The target is the toxin YhaV from Azospirillaceae, or possibly one domain of it. The site is a largely helical face, bordered by a strand and loop near the N-terminus, and the binder is a 91-residue miniprotein.

Target sequence: MPNSPFDTRNGWRLFTHLTFKTVYDGLVADVDHLAAKNPTDYTSHPKAKLLARINTLILEEIPADPNHKDYRQSTKLGDQYKNWFRVKFLKNRFRLFFRFDSTSKIIIYCWVNDENSLRKEGAKSDPYMVFSKMLKSGNPPGKWDDLVRQVVGSD

Starting binder: ERRSLLSTILEKGSPEVRRVFLDVARRFVEATSSDISLKERKEILREILREAAAENPDDPDIRKLLATIARRAEQGQFLEFRFVKDYLEAQ

Predicted complex (target, then binder):
Amino acid sequence: MPNSPFDTRNGWRLFTHLTFKTVYDGLVADVDHLAAKNPTDYTSHPKAKLLARINTLILEEIPADPNHKDYRQSTKLGDQYKNWFRVKFLKNRFRLFFRFDSTSKIIIYCWVNDENSLRKEGAKSDPYMVFSKMLKSGNPPGKWDDLVRQVVGSD
Amino acid sequence: ERRSLLSTILEKGSPEVRRVFLDVARRFVEATSSDISLKERKEILREILREAAAENPDDPDIRKLLATIARRAEQGQFLEFRFVKDYLEAQ
């Protein structure tokens, strides 16, 4: 039985890989904690702003046009990973990495950095360095067919 | 520690809190489609929460649950409601 998408937007079936879901769920838990301590002021916290922006990106902006030219990167992940897409957001400090396939109409969100891995060219914590290392380790897998198998499953 | 709201409610919620959560989630999934914008989803969920509060006026644990759901919706957090449908269908 194939897994269900978490949503369908503009005909795109939306999925997350575990590498995205781990970061996402941690961020949700952190924001829940902040809101419990400060119900009226937590929205000014960087983590709450990050979560709100991620939700808008994954549910609305990316599915509106995942092939948008601004989402294309070149060789920052390495020459073998040119087909990976990413959105830059929150004053160019954050990256959300994803893949899609127009034939199957599937989008898979695979990773987003947090405040511990902000964009800093040359740093080991830089999002492109971190995600490139993840891809080289095979988690998430770099090839579309392997991604689909892990996330969507097969009939 | 870093557990979904669904997991927490199913493991630690009272029977009444669990019932209300599952009912809100079911009504939300049934009332929404892929064509409904994030803004419209927030509006639909607000109405469902208002109705649930009216149905359960004097339970402080249910009030806390509904407030948590409302706050998450304002952050655009709707992912767990889809998984409630899958959970219920797997029963």

The structures and every effect on binding described here come from prediction, and none from measurement in a laboratory.

At the start, the binder's fourth helix lies against target Asp32, Ala35, Tyr42 and Asn55, and its fifth covers Phe6 and Tyr24. Its third helix and the preceding loop reach target Asp7, Thr8, Arg9 and Glu60. Each candidate is made from the incumbent, the best design so far, and compared with it.

The first candidate changes binder glutamine 75 to leucine and glutamate 80 to histidine, and comes out far ahead in the prediction. Gln75, in the fourth helix, offered a backbone hydrogen bond to target Asn55. Leucine keeps that bond and also settles against target Tyr42, Ala48 and Ala52, a nonpolar patch well suited to a branched hydrocarbon. His80 only grazes target Asp25 and Val28, and binder Arg71 trades its salt bridge to Asp32 for a backbone bond to Tyr42. Leucine looks the likelier cause, though the pair is not separated. Both mutations carry forward.

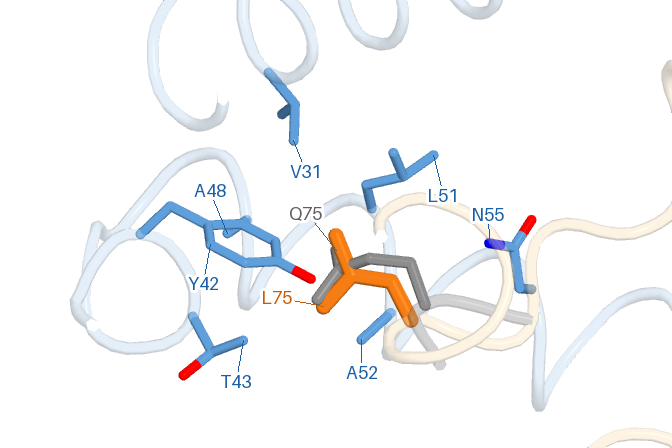
Glutamine 75 to leucine near target Tyr42, Ala48, Ala52 and Asn55, with the old side chain gray, the new one orange and target residues blue. Each close-up shows one of several predicted models, with close polar atoms joined by dashes; the text follows the consensus of the predictions, so the two can differ.

Changing arginine 41 to asparagine, in the binder's third helix, puts the next candidate behind. The arginine formed a salt bridge with target Asp7 and lay against Arg9, despite their like charges. Asparagine loses the bridge and hardly reaches Arg9, while binder Leu38 stops packing against target Glu60. A short polar side chain may support this edge poorly, and Arg41 stays.

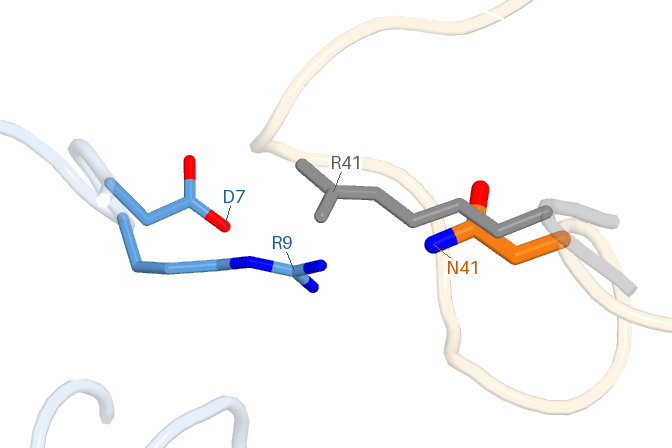
Arginine 41 to asparagine, beside target Asp7 and Arg9.

Arginine 71 to leucine, in the fourth helix, also comes out behind. Leucine preserves the packing and backbone hydrogen bond with target Tyr42, but not the arginine's contact with Ala35. It adds nothing in exchange, which may be the difficulty, and the incumbent stands.

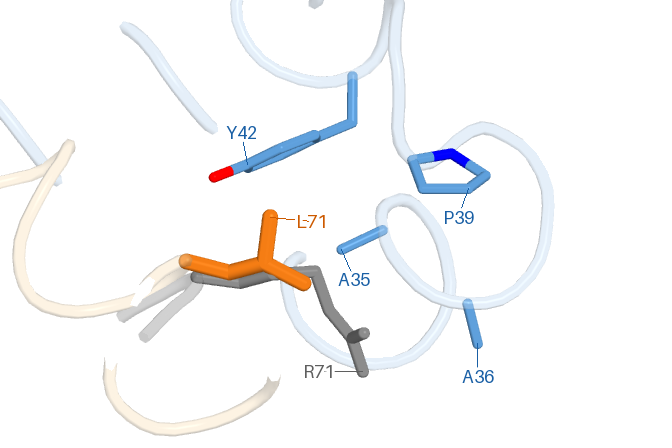
Arginine 71 to leucine, with target Ala35, Ala36, Pro39 and Tyr42.

With glutamate 1 to glutamine, the prediction places the candidate ahead, and it becomes the incumbent. The glutamate at the binder's tip had no stable partner, and glutamine merely brushes target Asp25. Removing a negative charge near an aspartate could ease repulsion, but so faint a contact explains little.

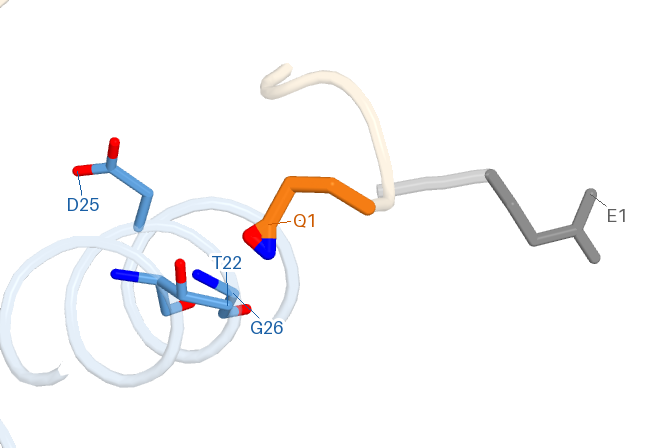
Glutamate 1 to glutamine near target Thr22, Asp25 and Gly26, with the old binder overlaid on the new pose.

Next come leucine 6 to alanine, aspartate 35 to asparagine and arginine 72 to proline, which together fall far behind. The complex can no longer be placed with confidence. Binder Leu6 and Asp35 had only marginal contacts, with target Asp32 and Asn10 respectively, whereas Arg72 made a salt bridge to Asp32. Proline lacks the amide hydrogen a helix needs and could distort the fourth helix, making it the natural suspect among the three. None is kept.

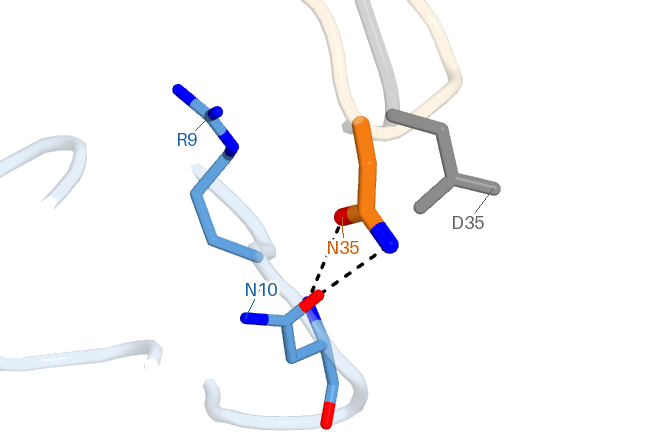
Aspartate 35 to asparagine, beside target Arg9 and Asn10.

A candidate combining leucine 75 to arginine, glutamine 77 to glutamate and arginine 82 to glycine lands far behind too, again without a reliable pose. It puts a charge where binder Leu75 met the nonpolar patch, and another where Gln77 packed and hydrogen-bonded with target Tyr24. Arg82 had no lasting contact, but glycine could loosen the fifth helix. Any of these might contribute, and all are dropped.

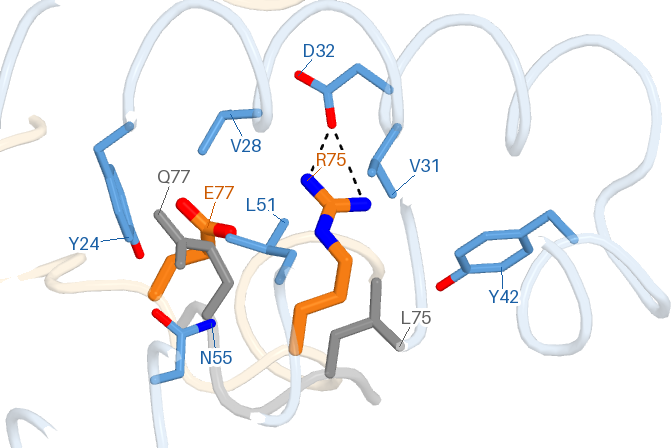
Leucine 75 to arginine and glutamine 77 to glutamate, among target Tyr24, Val28, Asp32, Tyr42 and Asn55.

The prediction puts aspartate 35 to glutamine, arginine 71 to glutamate and arginine 82 to tyrosine far behind the incumbent. Binder position 35 still only skims target Asn10, and Tyr82 gains packing against Phe6. Glu71, however, gives up the arginine's contacts with target Ala35 and Pro39 and its backbone bond to Tyr42, while binder Leu75 loses Ala48. Weaker seating of the fourth helix is a plausible reading, although no single mutation can be blamed.

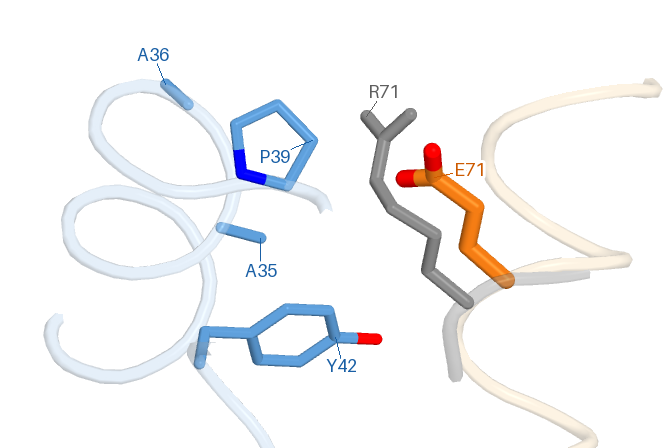
Arginine 71 to glutamate, facing target Ala35, Ala36, Pro39 and Tyr42.

Glutamate 74 to glutamine with phenylalanine 81 to valine comes out far behind. Binder position 74 shifts from a glancing contact with target Tyr42 to one with Thr43. Phe81 had no persistent target partner, and valine scarcely meets Phe6. These contacts do not explain the result. The phenylalanine may support the binder's own fold, and both original residues remain.

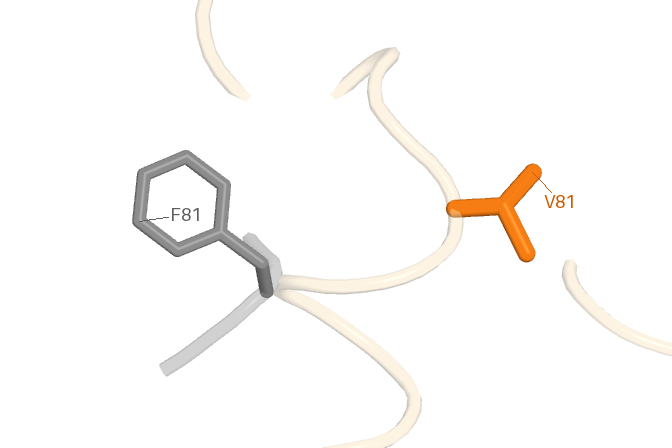
Phenylalanine 81 to valine, with the old binder overlaid on the new pose and no target residue near enough to draw.

Arginine 71 to methionine leaves the candidate behind in the prediction. The flexible methionine lies against target Asp32, Ala35 and Tyr42, but loses Pro39 and the backbone bond to Tyr42. Leucine kept that bond and also trailed, so its loss cannot be the whole story. Perhaps this position prefers a side chain with a polar end. Arg71 is retained.

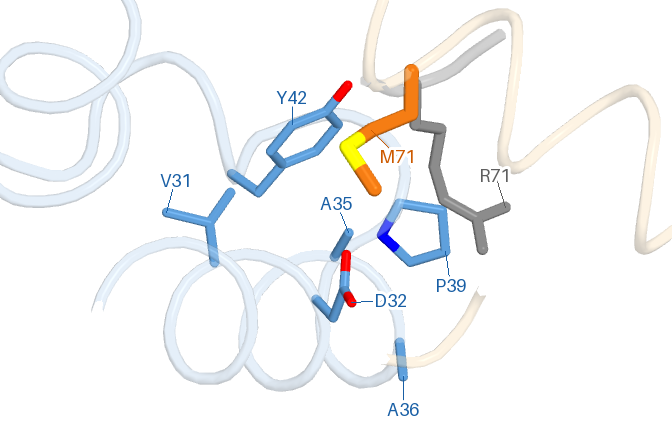
Arginine 71 to methionine, near target Asp32, Ala35, Pro39 and Tyr42.

Glutamine 77 to threonine, in the loop between the fourth and fifth helices, comes out ahead. Glutamine packed and hydrogen-bonded with target Tyr24, whereas threonine packs against Val28 and hydrogen-bonds to Asn55. The backbone of binder Gly76 now bonds to Asn55 as well. With a methyl and a hydroxyl close to the main chain, threonine seems well matched to this mixed surface, and it joins the incumbent.

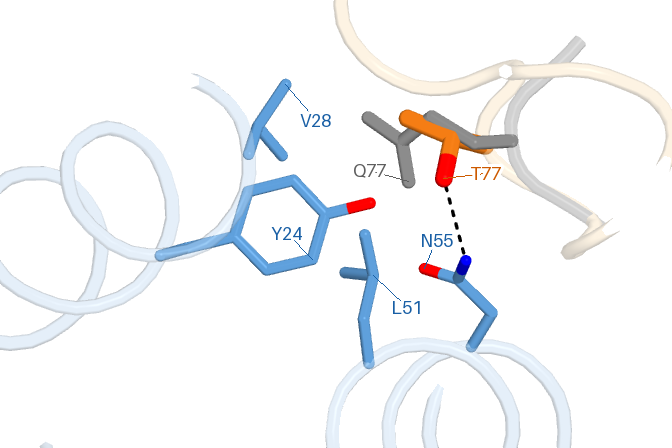
Glutamine 77 to threonine, among target Tyr24, Val28, Leu51 and Asn55.

For arginine 2 to lysine, near the binder's N-terminus, the prediction is about level. Lysine keeps the salt bridge and packing with target Asp30 but loses the packing and hydrogen bond with Gly26. Those extra contacts apparently count for little, and the incumbent keeps its arginine.

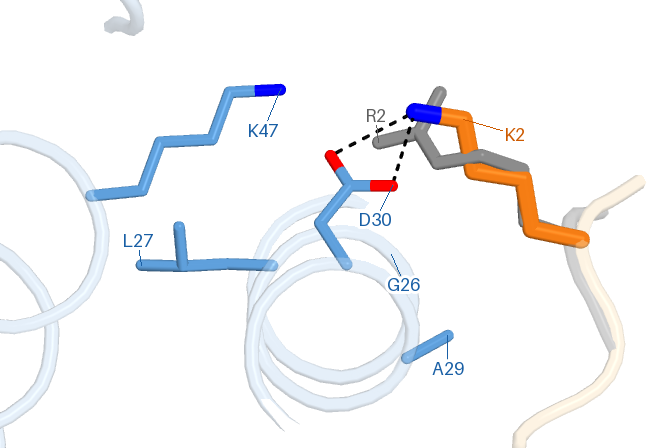
Arginine 2 to lysine, beside target Gly26, Ala29 and Asp30.

Arginine 3 to lysine together with aspartate 35 to glutamate also draws level. Binder position 3 bonds to target His33 through its backbone, which lysine does equally well, and Glu35 loses only a faint contact with Asn10. Both loop mutations conserve charge, and neither is adopted.

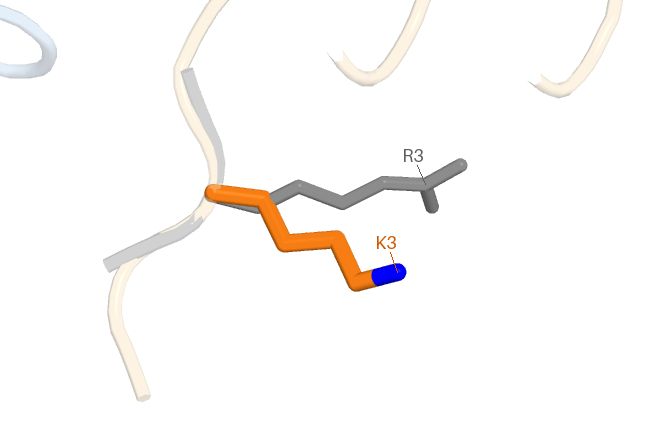
Arginine 3 to lysine, with no target residue close enough to be shown.

The candidate with threonine 8 to glutamate, arginine 50 to alanine and phenylalanine 83 to serine moves ahead in the prediction. Binder Glu8 makes a new but tenuous contact with target His33, and position 50 has no stable target contact before or after. Ser83 gives up the phenylalanine's packing against target Phe6, and binder Arg82 loses its contact there too. The interface offers no clear reason for the gain, but that aromatic pairing is evidently dispensable. All three carry forward.

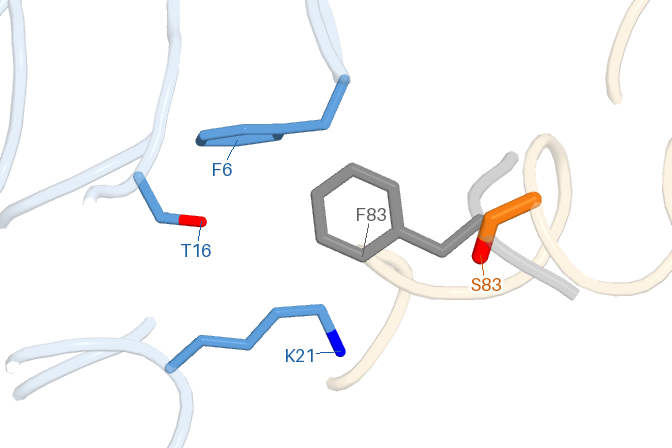
Phenylalanine 83 to serine, near target Phe6, Thr16 and Lys21.

Pairing arginine 41 to methionine with threonine 68 to isoleucine leaves the prediction about where it was. Methionine loses the salt bridge to target Asp7 but also removes the like charge beside Arg9, and binder position 68 stays on the fringe of Asp32. The bridge is therefore not essential here. Methionine's length or helix preference may serve better than asparagine's did, or Ile68 may compensate. The incumbent is unchanged.

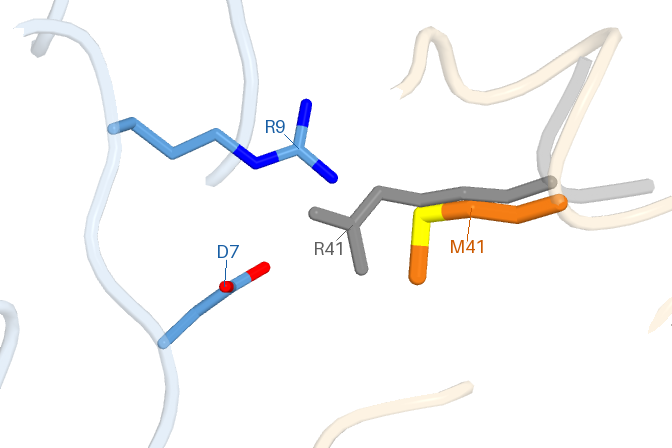
Arginine 41 to methionine, next to target Asp7 and Arg9.

Arginine 71 to lysine and glutamate 74 to aspartate come out far behind, with no trustworthy pose. In the incumbent, Arg71 spans target Ala35, Ala36, Pro39 and Tyr42, and Glu74 also rests on Tyr42. Both mutations preserve charge, so shape or helix stability may matter more, aspartate being a poor helix former. Neither is kept.

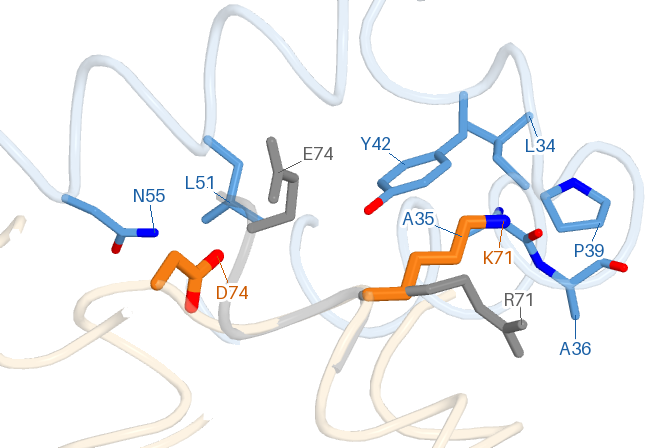
Arginine 71 to lysine and glutamate 74 to aspartate, overlaid on the earlier pose near target Ala35, Pro39 and Tyr42.

With arginine 71 to asparagine and arginine 72 to tyrosine, the candidate comes out ahead. Asn71 covers less of the target than arginine did, but packs and hydrogen-bonds with Tyr42. Tyr72 replaces the salt bridge to target Asp32 with a hydrogen bond and packs against both Asp32 and Val28, as suits a ring tipped with a hydroxyl. Further along, binder Phe78 gains target Leu59, and Leu79 gains Thr16 and Lys21. The two mutations share the credit, and both are kept.

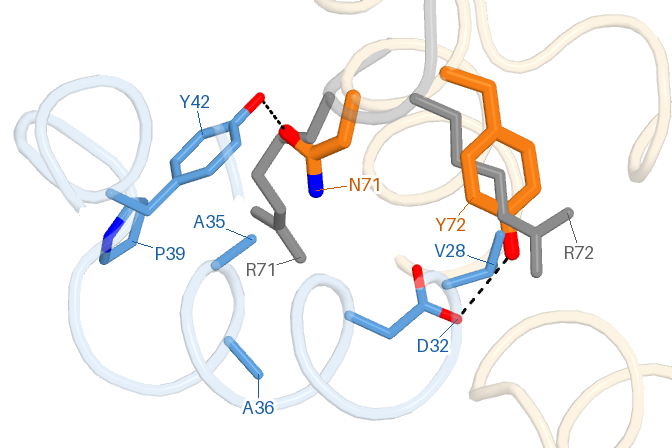
Arginine 71 to asparagine and arginine 72 to tyrosine, with target Val28, Asp32, Ala35 and Tyr42.

This design is the best of the run, far ahead of the start in the prediction and with a confidently modelled interface. It carries Gln1, Glu8, Ala50, Asn71, Tyr72, Leu75, Thr77, His80 and Ser83.

Final binder: QRRSLLSEILEKGSPEVRRVFLDVARRFVEATSSDISLKERKEILREILAEAAAENPDDPDIRKLLATIANYAELGTFLHFRSVKDYLEAQ

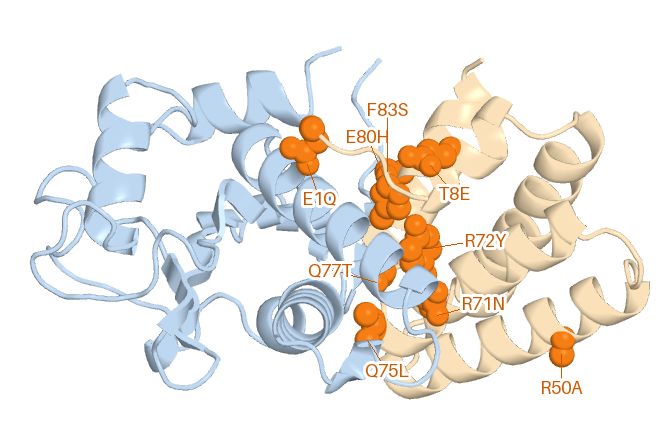
The final complex, with the target pale blue, the binder pale orange and the side chains that differ from the start as orange spheres.

For this target, the predictions favor an interface centered on binder positions 71 to 80. They favor a nonpolar side chain such as leucine at 75, against target Tyr42, Ala48 and Ala52, and a small hydroxyl-bearing one at 77, between Val28 and Asn55. Asparagine at 71 and tyrosine at 72 work as a pair, combining packing with hydrogen bonds to target Tyr42 and Asp32. Binder Phe78 and Leu79 extend the nonpolar contact to target Leu59, Phe6, Tyr24 and Ile58. At the edge near target Asp7 and Arg9, a long side chain at binder position 41 appears preferable to asparagine.

The predictions argue against leucine or methionine as lone replacements for the binder's Arg71. More tentatively, since these were tried only in combination, they disfavor glutamate or lysine at 71, proline at 72, a charge at 75 or 77, and replacing Glu74 or Phe81.